# A minibinder for a bacterial RelE/ParE family toxin

The target is a bacterial RelE/ParE family toxin from a type II toxin-antitoxin system.

Target sequence: MVQYNMDKENYLIYEGVFFRIEWFYDKAGYSQAFEYFRKASPSQKRKFLMLIKKIGDFGKIFDKTKFRYEGDEIYAFKPQPDRYLCFFKKGQKIIVTNGFCKRTNKLPLAEKTIALENKKIYEHLYEE

Starting binder sequence: SAYERAKKLMKMLGAVQKAEDKVEKEIKKGKHKKELKKVLKALNEIETELQNMLNEELPEAFQ

The predicted pose of the binder on its target:
Amino acid sequence: MVQYNMDKENYLIYEGVFFRIEWFYDKAGYSQAFEYFRKASPSQKRKFLMLIKKIGDFGKIFDKTKFRYEGDEIYAFKPQPDRYLCFFKKGQKIIVTNGFCKRTNKLPLAEKTIALENKKIYEHLYEE
Amino acid sequence: SAYERAKKLMKMLGAVQKAEDKVEKEIKKGKHKKELKKVLKALNEIETELQNMLNEELPEAFQ
Repeated sequence: MVQYNMDKENYLIYEGVFFRIEWFYDKAGYSQAFEYFRKASPSQKRKFLMLIKKIGDFGKIFDKTKFRYEGDEIYAFKPQPDRYLCFFKKGQKIIVTNGFCKRTNKLPLAEKTIALENKKIYEHLYEE
Repeated sequence: SAYERAKKLMKMLGAVQKAEDKVEKEIKKGKHKKELKKVLKALNEIETELQNMLNEELPEAFQ
């Protein structure tokens, strides 16, 4: 009963000085990134939210071991061992598309594909 | 513009990251490992500088 398939207020992770950061929700009201986050330990939740706050409030990424460009306009938050993929959107937004546990040094192709598909869906939904 | 500079930096970063991937694959083959690790280190330093430059553009680029 705590699924987030409500209005825009439920998409919000953090409203920062430079960026508003949101969970991506698909048409069915499902956010894989939020569901992954919800199951994370308190320590992993805090690590991710600290990175969210840094990017949201300062607009800058200080360390590629924590926030890295992964190609094709996709970025990764790296609250190790977890990673959360995202993209930047005009209008001072960052949209978090999917979360997963890092098992190798490389970004899994399947996870990047999911992020790109979700980006395409998001951009289509808001082209108006 | 900041947006155009960001897009150019993303392209440059993509090229560096592809080079890193190729060097890492060659390292796994086992030959010239010491020399290839030095090349990889240099590429990682270049990536770090490009990521810093891109990060300076992001707030304005996505206003």

All structures and binding effects described here come from computational prediction, and none has been measured.

## The C-terminal half of helix 2

Candidate 1 mutates the starting binder, our initial baseline, from N to L at position 55. The predicted effect on affinity is strongly detrimental. N55 hydrogen bonds to the backbone of target I61, whereas the mutant cannot be placed reliably on the target. Leucine's side chain cannot make that bond, and its branched shape may fit too poorly to compensate.

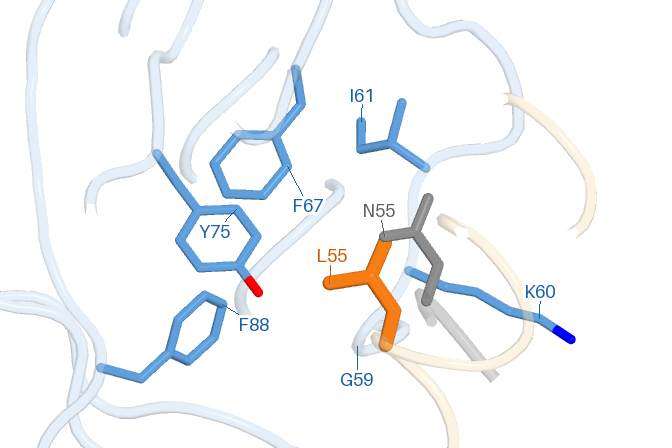
N to L at position 55 near target K60, I61 and F67, with the old side chain gray, the new one orange and target residues blue. These views use one predicted model apiece and draw its polar contacts as dashes; the text follows the consensus of the predictions, so the two can differ.

Candidate 2, with L to Y at position 54, is predicted to underperform the baseline by a wide margin. L54 rests against target Y69 and Y75. Tyrosine keeps the Y75 contact and adds a hydrogen bond there, but loses Y69. A compact aliphatic group probably fits these two rings better.

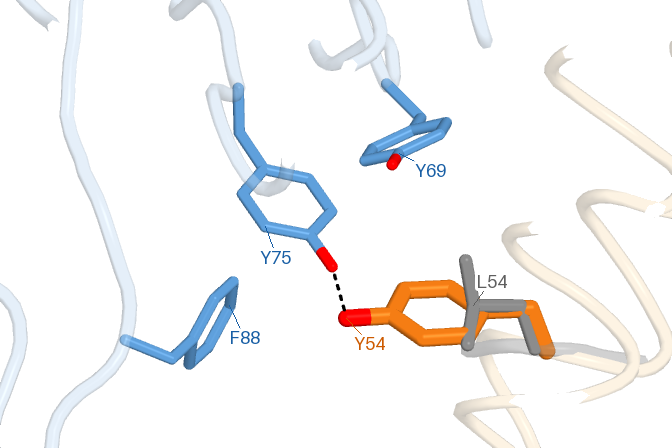
L to Y at position 54, with target Y69, Y75 and F88.

In candidate 3, predicted affinity after F to L at position 62 is sharply reduced. The binder's F62 lies against target F88, K89 and K90, while its backbone hydrogen bonds to those of target G91 and Q92. Leucine yields no dependable binding geometry, suggesting that this surface needs a broad, flat ring.

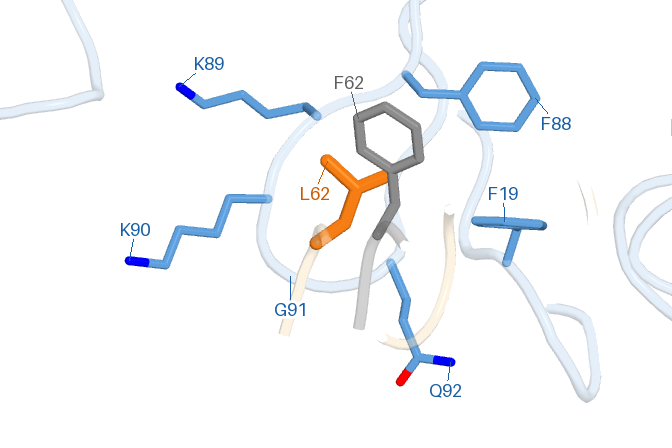
F to L at position 62, beside target F88 through Q92.

Candidate 4 changes P to F at position 59, and its modelled binding is far worse than the baseline's. P59 nestles against target F18 and G59, but the mutant's placement is uncertain. Phenylalanine may be too bulky here, or proline may help shape this end of the helix.

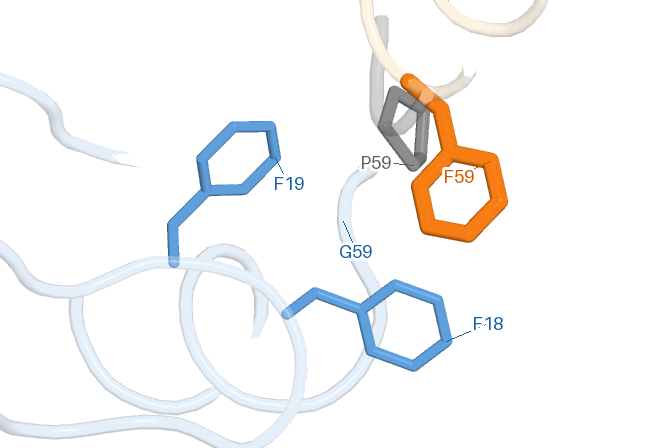
P to F at position 59, with target F18, F19 and G59.

With F to Y at position 62, candidate 5 is predicted to bind much more tightly and becomes the baseline. Tyrosine retains the packing against target F88, K89 and K90 and both backbone bonds. Elsewhere, binder Q51 gains a hydrogen bond to the backbone of target F67. The hydroxyl may suit the polar surroundings of the lysines, but the unchanged local contacts do not explain so large a gain.

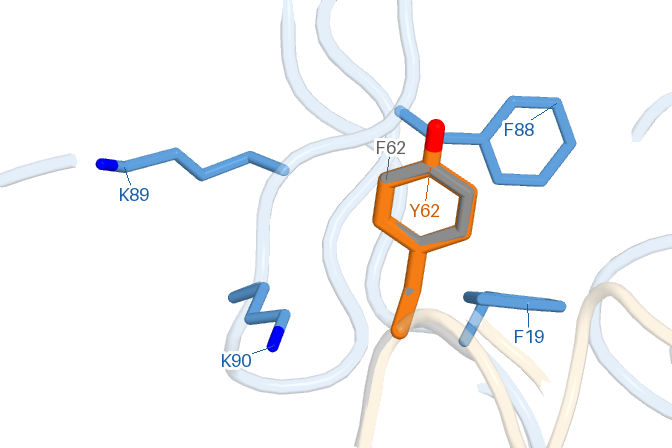
F to Y at position 62, with target F19, F88, K89 and K90.

## Helix 2 and the target's loops

Candidate 6 changes N to D at position 44, with no effect on affinity expected. N44 only grazes target K64, while aspartate forms a salt bridge with it. The cost of drawing two charges out of water may cancel their attraction. The baseline keeps N44.

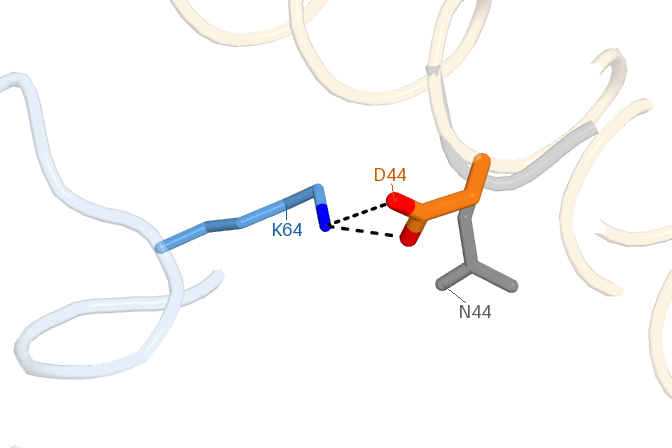
N to D at position 44, beside target K64.

Candidate 7, with Y to E at position 62, falls far below the baseline in predicted binding. Where Y62 covers target F88, K89 and K90, glutamate gives no trustworthy model of the complex. A negative charge might seem suited to the lysines, but apparently cannot replace aromatic packing.

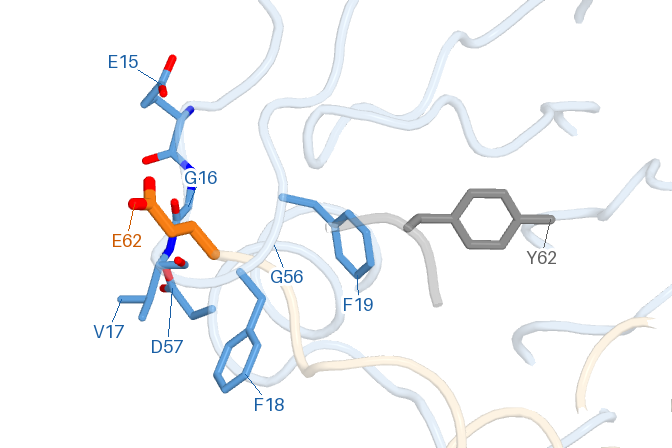
Y to E at position 62, with the variant laid onto the earlier design's pose and target residues including F18, F19 and D57.

In candidate 8, computed affinity after N to Q at position 55 is improved. Glutamine preserves the hydrogen bond to the backbone of target I61 and adds packing against target K60 and F67. Its extra methylene plausibly supplies the reach, outweighing contacts lost by binder Y3, E56 and P59. The new baseline carries Q55 and Y62.

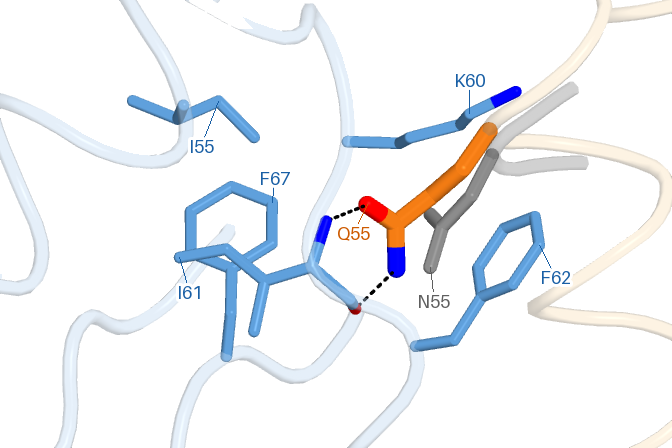
N to Q at position 55, with target K60, I61 and F67.

## Helix 1 and the strand around target Y69

Candidate 9 changes L to I at position 13, and predicted binding is on par with the baseline. Both isomers touch target Y69, so moving the branch point seems to matter little. L13 stays.

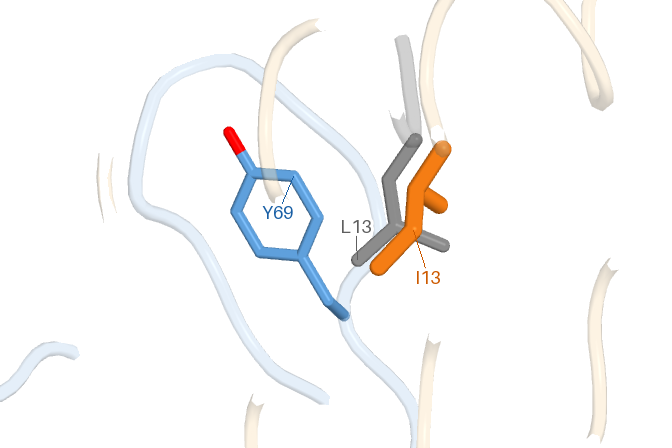
L to I at position 13, beside target Y69.

With M to I at position 10, candidate 10 is expected to bind about as tightly as the baseline. Methionine touches target Y69 and E73, whereas the shorter isoleucine reaches only Y69. The E73 contact may be dispensable, or offset by new packing from binder T48 and Q51. M10 is retained.

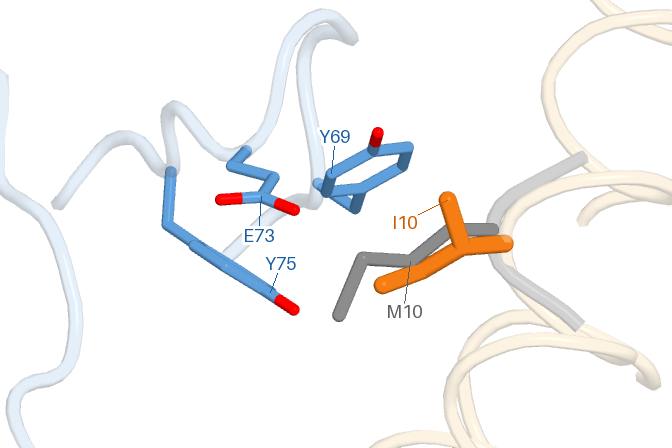
M to I at position 10, with target Y69, E73 and Y75.

Candidate 11 changes G to E at position 14, and the predicted effect on affinity is beneficial. Glycine makes no persistent contact. Glutamate lies against target Y69 and G71 and hydrogen bonds to Y69 and the backbone of target D72. These gains appear to outweigh repulsion from the nearby negative charge of D72. E14 joins the baseline.

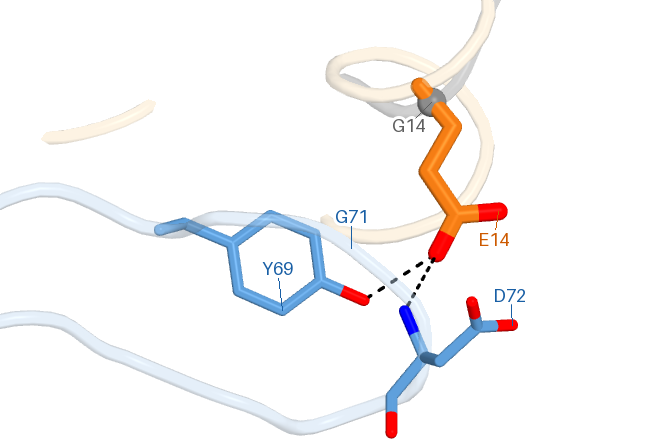
G to E at position 14, with target Y69, G71 and D72.

## The aromatic surface around target F67, Y69 and Y75

Candidate 12, with Q to M at position 55, matches the baseline in predicted binding. It gives up the hydrogen bond to target I61 and the contact with K60, and instead lies among target F62, F67 and Y75. Packing a flexible, nonpolar chain against these rings seems a fair exchange. Q55 stays.

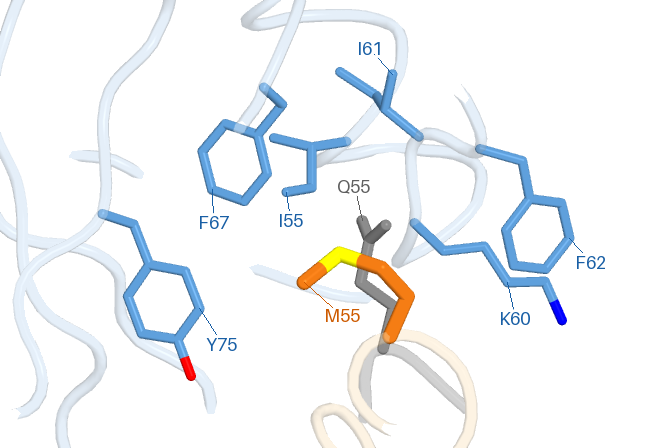
Q to M at position 55, with target I61, F62, F67 and Y75.

In candidate 13, modelled affinity after L to F at position 13 is greatly reduced. The ring keeps leucine's contact with target Y69 and adds target R68. However, binder Q17 loses its hydrogen bond to the Y69 backbone, and binder E20 loses its salt bridge to R68. The added bulk probably disturbs these neighbours, at a cost that new contacts elsewhere do not repay.

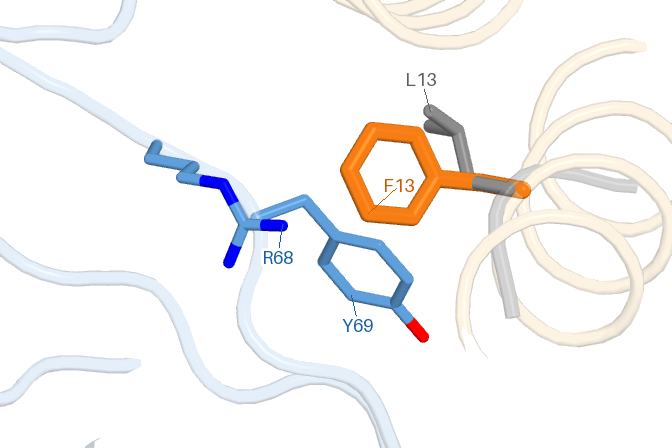
L to F at position 13, with target R68 and Y69.

Candidate 14 changes L to Y at position 58, and predicted binding is worse than the baseline's. Leucine sits against target Y75 and F88, and tyrosine also reaches target F19 and F67. Meanwhile, binder Q51, P59 and Y62 lose contacts with target F67, F19 and K90, respectively. The larger ring may gain its contacts at their expense.

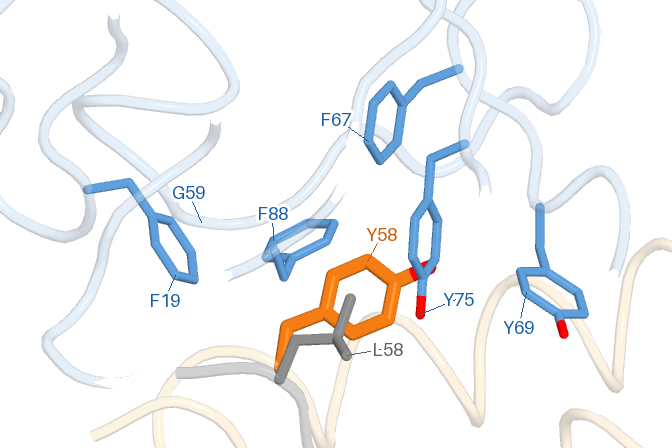
L to Y at position 58, with target F19, F67, Y75 and F88.

## The surface around target F62, K64 and R68

With Q to N at position 17, in helix 1, candidate 15 is predicted to bind just about as tightly. Q17 leans on target R68 and hydrogen bonds to the backbone of target Y69. The shorter amide bonds to R68 instead, and binder E20 loses its salt bridge there. The rearrangement seems to balance out, and Q17 remains.

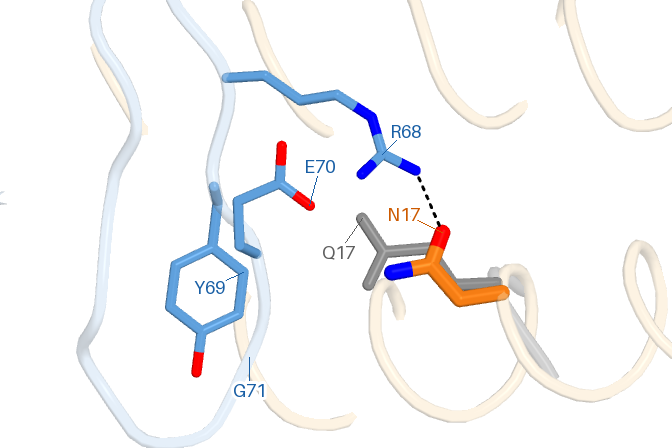
Q to N at position 17, with target R68 and Y69.

Candidate 16 changes N to E at position 52, in helix 2, with no effect on affinity expected. Both residues touch target F62, and the added charge finds no partner, which may explain the tie. The baseline keeps N52.

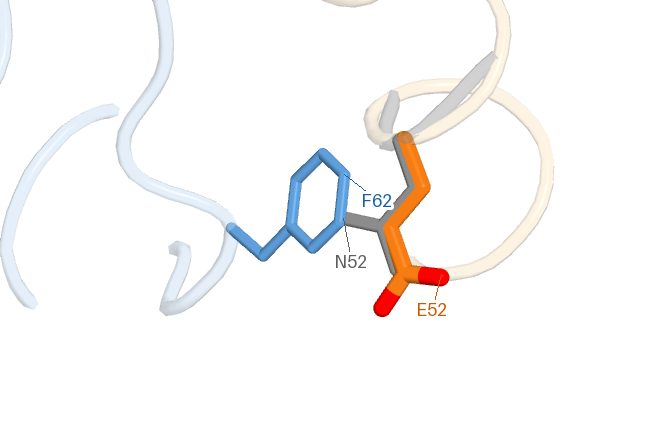
N to E at position 52, beside target F62.

Candidate 17, with T to W at position 48, matches the baseline in computed binding. Threonine's hydrogen bond to target K64 gives way to packing against target D63 and K64. This part of helix 2 apparently has room for a large ring without rewarding it. T48 stays.

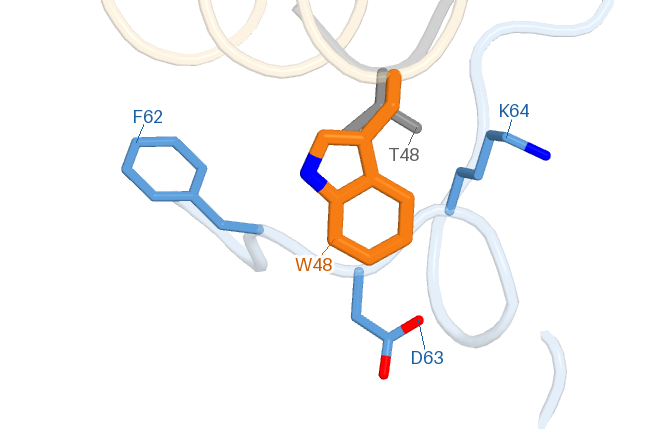
T to W at position 48, with target F62, D63 and K64.

In candidate 18, predicted affinity after Q to V at position 51 is sharply reduced. Q51 reaches from helix 2 to lie along target R68 and hydrogen bond to the backbone of target F67 and Y69. Valine merely brushes target F62. Short and nonpolar, it probably leaves those backbone groups without a partner.

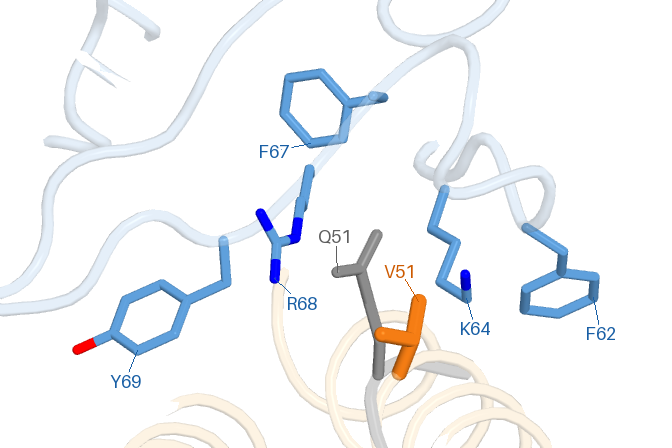
Q to V at position 51, with target F62, F67, R68 and Y69.

## The interface as a whole

The best design is candidate 11, which combines G to E at position 14, N to Q at position 55 and F to Y at position 62. It is predicted to bind far better than the starting binder, with a confidently modelled interface.

Final binder sequence: SAYERAKKLMKMLEAVQKAEDKVEKEIKKGKHKKELKKVLKALNEIETELQNMLQEELPEAYQ

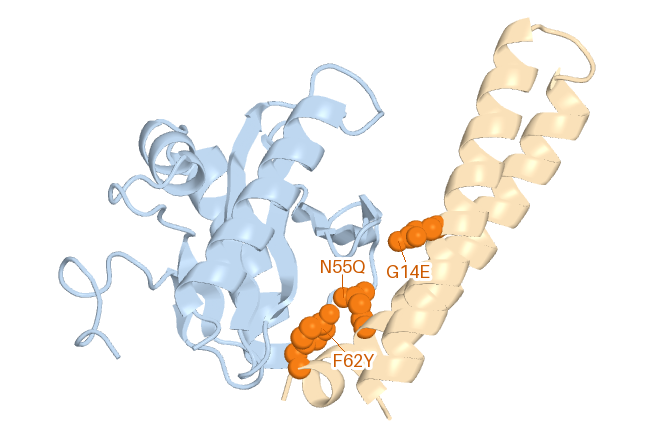
The final complex, with the target pale blue, the binder pale orange and the side chains that differ from the start as orange spheres.

The predictions favor an aromatic ring at binder position 62, preferably tyrosine, against target F88, K89 and K90. They also favor side chains that reach the target's backbone: Q51 to target F67 and Y69, and E14 to target D72. Position 55 does best with a long, flexible residue, either glutamine or methionine. Against the target's aromatic rings, compact nonpolar residues are preferred: L54, L58, P59, and leucine or isoleucine at 13.

Binder positions 10, 17, 44, 48 and 52 each tolerate the one alternative tried, without predicted gain. The predictions argue against the larger aromatic residues tried at 13, 54, 58 and 59, and against leucine at 55, valine at 51, and leucine or glutamate at 62.